Mutations in a nanobody designed against anaphase-promoting complex subunit 1

The target, anaphase-promoting complex subunit 1 from Dipnotetrapodomorpha (possibly a single domain of it): MAFRCKAQTLQVVDTEYSADAVEWCPVEGWHNILACGTYQLKKPESEPGQSRSEGSETPVRLGRLYLYSFEDQMFTPLTEIQRLEMVAILDLKWCHIPIAGRPVLGIANAQGVVKLAHLMGSE

The starting nanobody, numbered sequentially along the chain like the target: QVQLVESGGGLVQAGGSLRLSCAASGFTFSSQNMYWYRQAPGKEREWVAAISPDGSRTEYADSVKGRFTISRDNAKNTVYLQMNSLKPEDTAVYYCYVNYWQKYWGQGTQVTVSA

The two are predicted to dock like this:
């Protein structure tokens, strides 16, 4: 009998904004954590015409960070444990070594900022 | 902080029934799968049952299918295990479990089934 392998969708999760980064946590004890960064360009809506000094209308780049927990023996293996509203996310990377006993996530955003965030463990 | 507290264990004769409860706190209970495991003396902990966040889907180990029923009440943050037709081989400490940020276990409740 020939061996057959094909990809099978385990689950689909709607992130509402465009999902553009995902990273599994590499830290021992937290391998179940998946971070997902999103990006949504929100163009300025109709403007009341309140003139500012140059009348510049800057698109707002929204983002949301999702943190999911994964358990591979279940019907919905990926469950959301946290979401945070922020500026549009362009990239995510985990530190491979825990800092002060917690995983640290680096977040690069669309405004030229790199944020470092400790995961909130249950305490 | 995540807490899981089991209750409802005890001594029962073979063929009897028990209902276990697990009170959960410190996380968004209604969004997580919940599980029961058990551990007999000198044996490894084994999975018993699982239930989806809204309670619509359940799974059971083959050894307990048809005898055990897992359920949940999301308004009370509680998961249950109804155990019917108990056998001596069901004797174990029963644990409530969730994999949230990390793996969290309750302290366990002893179930002893006498012949």
């Amino acid at each position: 009998m020939a061996f057959r392998c094909k990809a099978q969708t385990l689950q689909v999760v709607d992130t509402e904004y465009s999902a553009d980064a995902v990273e599994w946590c590499p830290v021992e004890g937290w391998h179940n954590i998946l971070a997902c960064g999103t990006y949504q360009l929100k163009k300025p809506e109709s403007e009341p015409g309140q003139s500012r000094s140059e009348g510049s209308e800057t698109p707002v780049r929204l983002g949301r960070l999702y943190l999911y927990s994964f358990e591979d023996q279940m019907f919905t293996p990926l469950t959301e444990i946290q979401r945070l509203e922020m500026v549009a996310i362009l990239d995510l990377k985990w530190c491979h070594i825990p800092i002060a006993g917690r995983p640290v996530l680096g977040i690069a955003n669309a405004q030229g900022v790199v944020k470092l965030a400790h995961l909130m463990g249950s305490e | 902080q995540v807490q899981l507290v089991e209750s409802g264990g005890g001594l029962v004769q073979a063929g009897g029934s028990l209902r276990l409860s697990c009170a959960a706190s410190g996380f968004t209970f209604s969004s997580q799968n919940m599980y029961w495991y058990r551990q007999a003396p000198g044996k490894e902990r084994e999975w018993v049952a699982a239930i989806s966040p809204d309670g619509s889907r359940t799974e059971y180990a083959d050894s307990v299918k048809g005898r055990f029923t897992i359920s949940r009440d999301n308004a009370k943050n509680t998961v249950y295990l109804q155990m019917n037709s108990l056998k001596p081989e069901d004797t174990a400490v029963y644990y409530c479990y969730v994999n949230y940020w990390q793996k969290y276990w309750g302290q366990g409740t002893q179930v002893t089934v006498s012949a």

All structures and changes in binding are computational predictions, not measurements.

Trial 1 makes Y35N in CDR1, where Tyr35 rests against the target's Glu71 and Met74. The mutation is predicted to be tolerated, with little change in affinity, and is not kept. Asn35 only grazes Met74, and the binder's Asn99 loses its hydrogen bond to Glu71, so these contacts appear dispensable here.

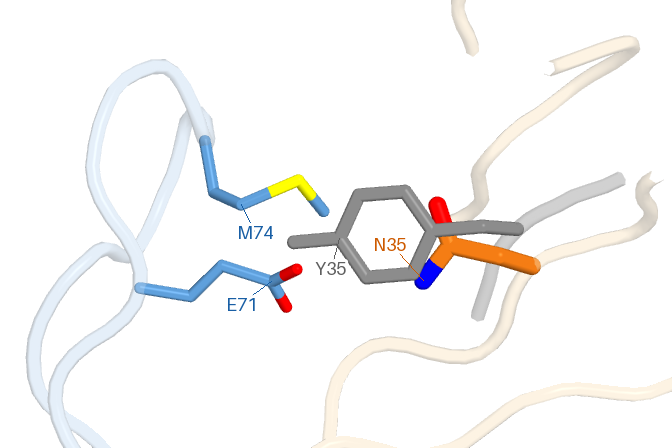
Y35N beside Glu71 and Met74, with the old side chain gray, the new one orange and target residues blue. Dashes in these pictures mark polar contacts in a single prediction; the description keeps to bonds found in a majority of the models.

Trial 2 makes N99D/Y100N in CDR3. Asn99 hydrogen-bonds to the target's Asn32 and Glu71, Tyr100 lies against Ile81, and both backbones bond to Ser69. Predicted affinity falls sharply, and no reliable complex emerges. An acid near Glu71 and the loss of a ring against Ile81 are both plausible causes.

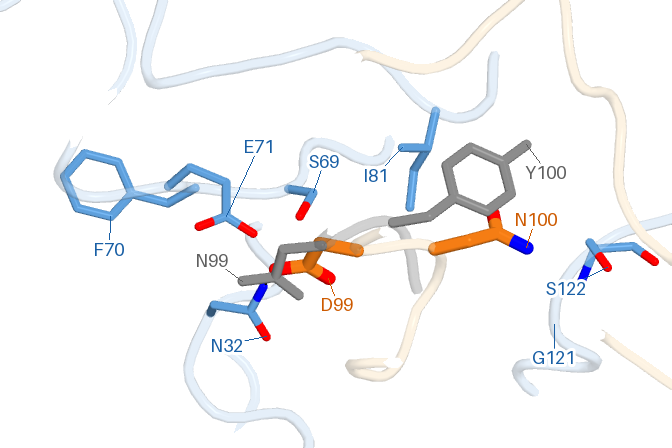
N99D/Y100N with target Asn32, Ser69, Glu71 and Ile81.

Trial 3 makes W101Y/Q102I in CDR3. Trp101 covers a largely hydrophobic target patch including Leu67, Ile81, Leu119 and Met120, while Gln102 touches Trp30. The pair is predicted to be severely damaging, and the binding mode becomes uncertain. Tyrosine may cover the patch less well than the larger indole, though Ile102 could also be responsible.

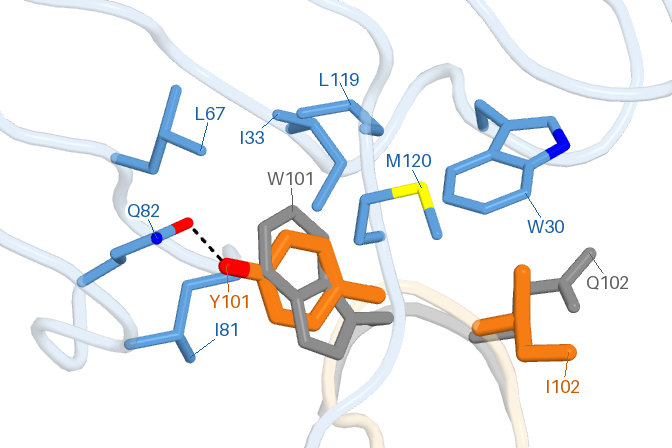
W101Y/Q102I with target Trp30, Leu67, Ile81, Leu119 and Met120.

Trial 4 makes Y104W at a CDR3 residue that leans on the target's Ser122. Predicted affinity is much lower, with no dependable placement of the binder. One modest contact does not explain so large an effect.

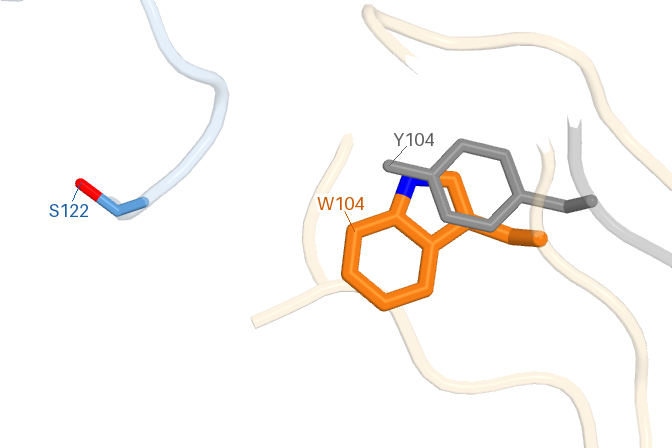
Y104W beside target Ser122.

Trial 5 makes S31H/W101S/Q102S. Ser31 in CDR1 brushes the target's Thr79 and Glu80, Trp101 occupies the hydrophobic patch, and Gln102 meets Trp30. Predicted affinity drops steeply, and the model cannot settle on a complex. A small polar serine at 101 would leave the patch exposed, although no mutation is isolated.

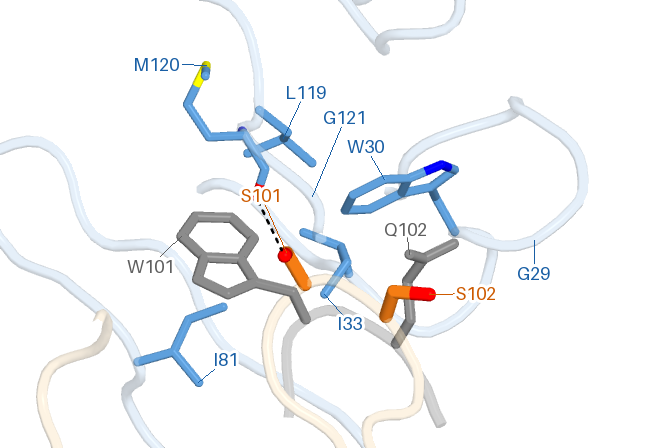
W101S/Q102S with target Trp30, Ile81, Leu119 and Met120.

Trial 6 makes N99Y, replacing the side chain that bonds to the target's Asn32 and Glu71. Predicted affinity falls, and the binder's position is uncertain. A bulky ring may not fit where the CDR3 backbone runs close to the target's Ser69.

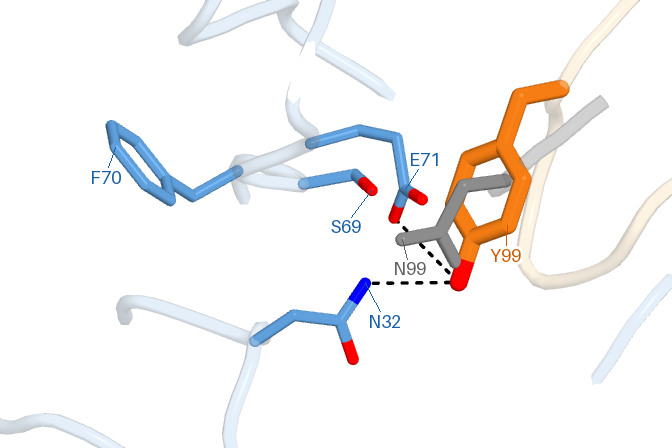
N99Y with target Asn32, Ser69, Phe70 and Glu71.

Trial 7 makes S31R, at the serine that just reaches the target's Thr79 and Glu80. The mutation is predicted to be advantageous, and this design becomes the parent. Arg31 forms a salt bridge with Glu80, which presumably outweighs repulsion from the target's nearby Arg83. In CDR3, Trp101 gains contact with the target's Ile33, and Gln102 bonds to the backbone of Gly29.

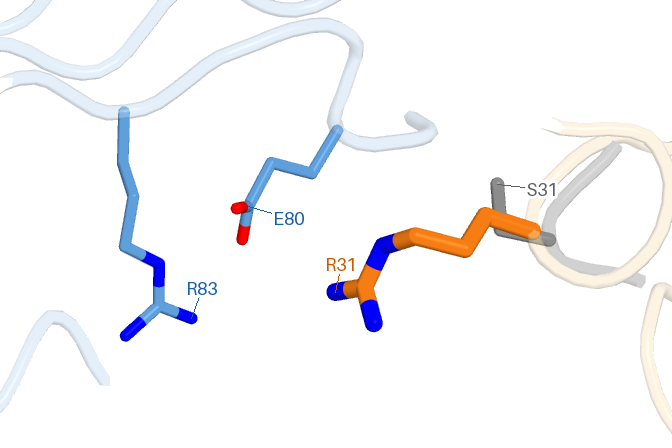
S31R with target Glu80 and Arg83.

Trial 8 makes R57K/N99D/Y100W. Arg57 in CDR2 lies on the target's Phe75, Asn99 bonds to Asn32, Phe70 and Glu71, and Tyr100 contacts Ile81. Predicted affinity is far lower than the parent's. Lys57 and Trp100 still reach Phe75 and Ile81, respectively, but Asp99 sits close to the like-charged Glu71. The binder's Tyr35 and Tyr97 lose hold of that glutamate, and the Trp101 backbone releases the target's Asn32. Repulsion is a likely cause, consistent with trial 2, though Asp99 is never tested alone.

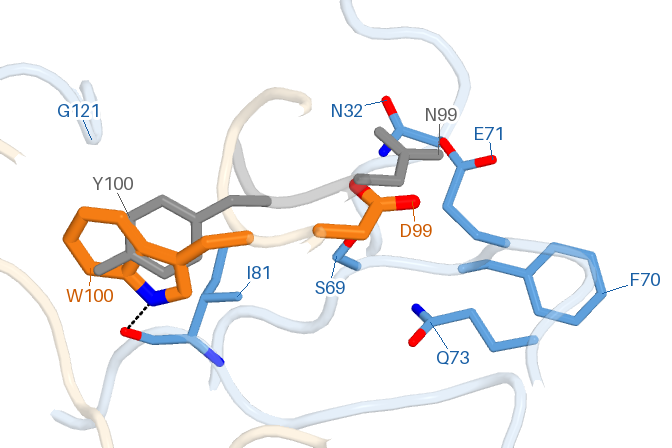
N99D/Y100W with target Asn32, Ser69, Glu71 and Ile81.

Trial 9 makes R57E/Y97F/N99A. Arg57 contacts the target's Phe75, while Tyr97 and Asn99 in CDR3 both hydrogen-bond to Glu71. Predicted affinity rises, and the triple mutant becomes the parent. Glu57 stays on Phe75, Phe97 and Ala99 nestle against Glu71, and Ala99 keeps the backbone bond to Ser69. Glu71 finds new binder partners: a salt bridge with Lys103, a hydrogen bond with framework Tyr37, and a bond from its backbone to Tyr35. Removing the old donors may allow this arrangement, but no single mutation can be credited. The gain comes despite Arg31 and Gln32 of the binder losing their bonds to Glu80.

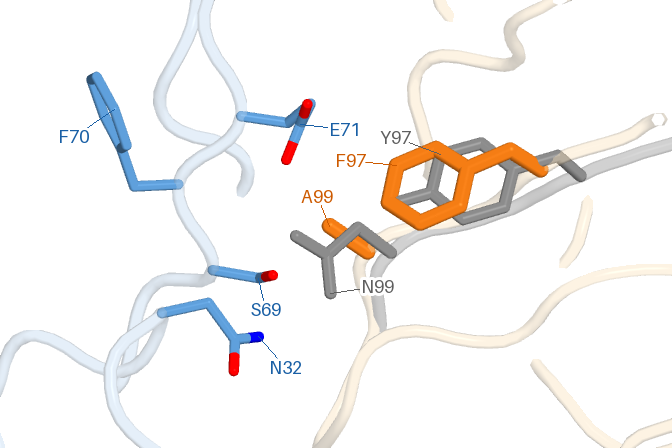
Y97F/N99A with target Asn32, Ser69, Phe70 and Glu71.

Trial 10 makes Q32R/P53S/Y100G. Gln32 in CDR1 bonds to the target's Thr79, Pro53 in CDR2 makes no lasting contact, and Tyr100 lies on Ile81. The combination is predicted to be highly damaging and yields no trustworthy structure. Glycine removes the ring and may loosen CDR3, though the other mutations could contribute.

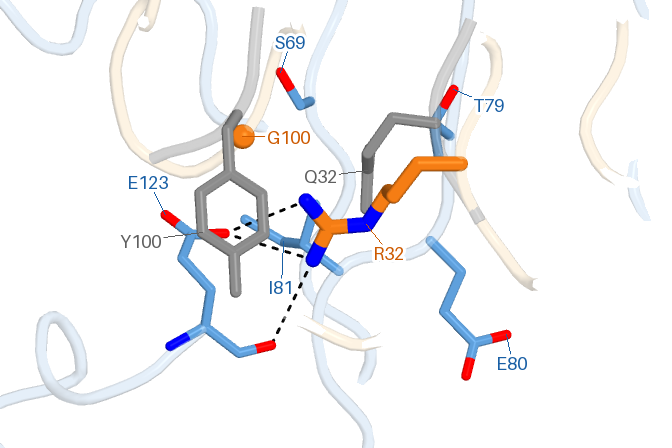
Q32R/Y100G with target Ser69, Thr79, Glu80 and Ile81.

Trial 11 makes A50L in CDR2, where alanine sits against the target's Met74. Predicted affinity falls a long way, and the complex is poorly defined. Leucine suits methionine chemically, so the likelier problem is lack of room.

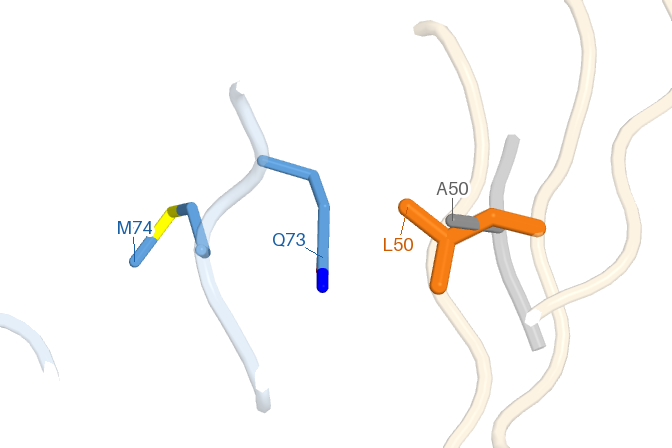
A50L with target Gln73 and Met74.

Trial 12 makes Y100R. Tyr100 contacts the target's Ile81 and bonds through its backbone to Asn32 and Ser69. Predicted affinity is much lower, and no convincing arrangement is found. A flexible, charged side chain is probably a poor substitute for a ring against isoleucine.

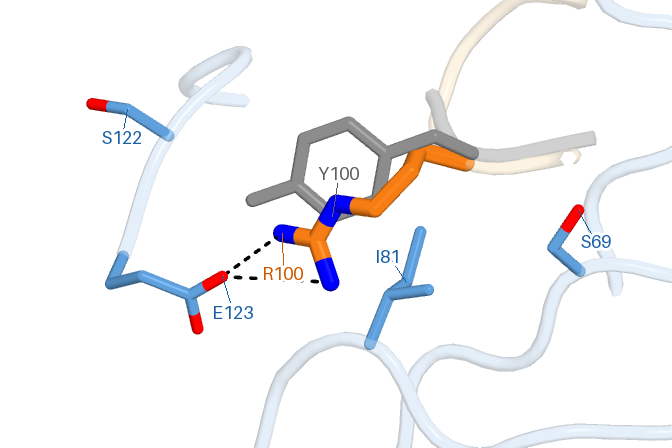
Y100R with target Ser69, Ile81, Ser122 and Glu123.

Trial 13 makes Y104I at a tyrosine with no persistent target contact in this parent. The mutation is predicted to be strongly damaging. Ile104 makes no lasting contact either, but Tyr35 loses its bond to the target's Glu71, Ala99 pulls away from that residue, and the Trp101 backbone releases Asn32. Together with trial 4, this suggests that tyrosine specifically supports the shape of CDR3.

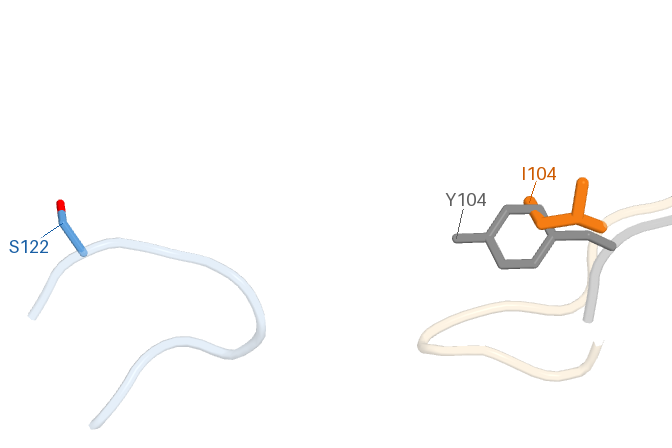
Y104I near target Ser122.

Trial 14 makes E57V/W101V. Glu57 touches the target's Phe75, and Trp101 spans Leu67, Ile81, Gln82 and Leu119. Predicted affinity falls heavily, leaving the binding mode unresolved. Valine is hydrophobic but probably too small to replace the indole, although an effect of Val57 cannot be excluded.

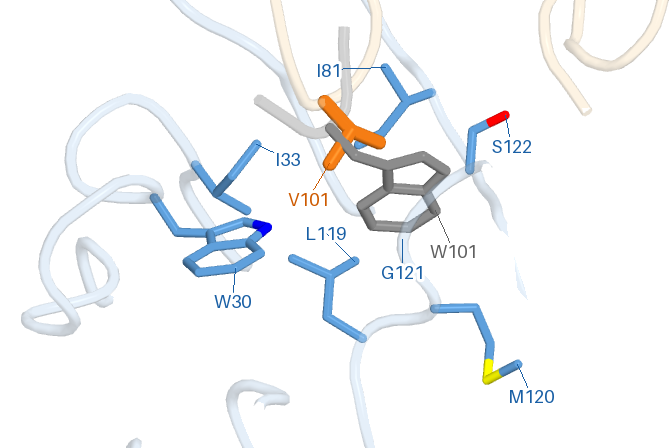
W101V with target Trp30, Ile33, Ile81, Leu119 and Met120.

Trial 15 makes G26L/N33R in CDR1. Gly26 skims the target's Glu123, while Asn33 contacts Met74 and bonds to the backbone of Thr76. Predicted affinity is far lower, and the binder cannot be placed with confidence. Arginine may be too long for this close contact, or the loop may need its glycine.

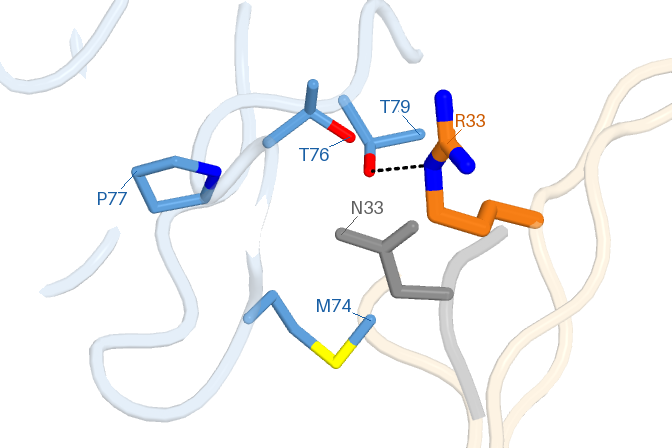
N33R with target Met74, Thr76, Pro77 and Thr79.

Trial 16 makes N33Q, lengthening the amide that meets the target's Met74 and Thr76. Predicted affinity falls. Gln33 keeps the bond to the Thr76 backbone and adds bonds to Thr76 and Thr79, and the binder's Ser52 reaches Phe75. However, Gln33 leaves Met74, Gln32 loses its bond to Thr79, and Tyr35 loses its bond to Glu71. The longer side chain seems to gain bonds at its neighbors' expense.

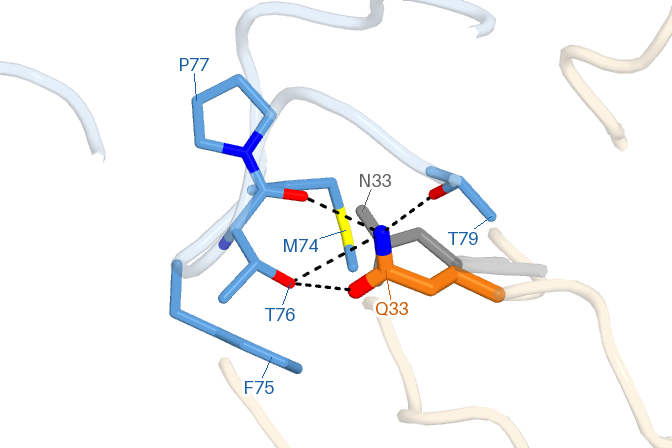
N33Q with target Met74, Phe75, Thr76 and Thr79.

Trial 17 makes E57R/E59T in CDR2, restoring the original arginine. Both glutamates lie on the target's Phe75, and Glu59 also touches Met74. Predicted affinity is higher, and both mutations are kept. The existing contacts persist, and Thr59 adds a hydrogen bond to the backbone of Gln73. That bond may help, as may removing negative charge near a target loop carrying Glu71 and Asp72, but the contributions are not separated.

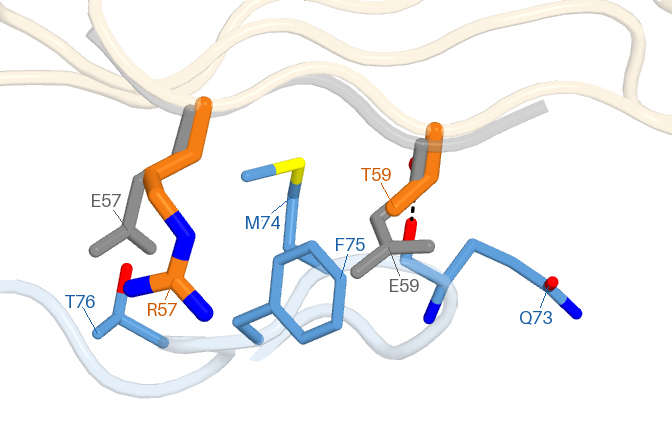
E57R/E59T with target Gln73, Met74, Phe75 and Thr76.

The best design is that of trial 17, which differs from the start by S31R/E59T/Y97F/N99A. Its predicted affinity is much higher than the starting nanobody's, and its interface is modelled with confidence.

Its sequence: QVQLVESGGGLVQAGGSLRLSCAASGFTFSRQNMYWYRQAPGKEREWVAAISPDGSRTTYADSVKGRFTISRDNAKNTVYLQMNSLKPEDTAVYYCFVAYWQKYWGQGTQVTVSA

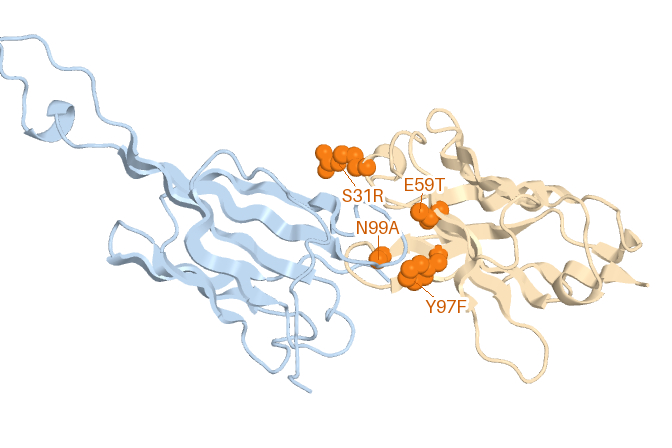
The final complex, with the target pale blue, the binder pale orange and the side chains that differ from the start as orange spheres.

Against this target, the predictions favor a CDR3 with Tyr100 against the target's Ile81 and Trp101 across the patch around Leu67, Leu119 and Met120, held by backbone bonds to Asn32 and Ser69. Every variant replacing either aromatic has much lower predicted affinity, although Trp101 is only changed alongside other residues. Tyr104 is preferred over both tryptophan and isoleucine. Around the target's Glu71, the favored arrangement is a small, uncharged residue at binder position 99 beside Phe97, with Tyr37 and Lys103 supplying the polar partners.

Along the target's Gln73 to Thr79 stretch, the predictions favor compact side chains at binder positions 33, 50 and 59 (asparagine, alanine and threonine), with Arg57 on Phe75 and Gln32 bonded to Thr79. Arg31 is predicted to help when introduced, though its salt bridge does not persist. They disfavor acid or bulk at position 99, longer side chains at 33 and 50, and loss of the CDR3 aromatics at 100, 101 and 104.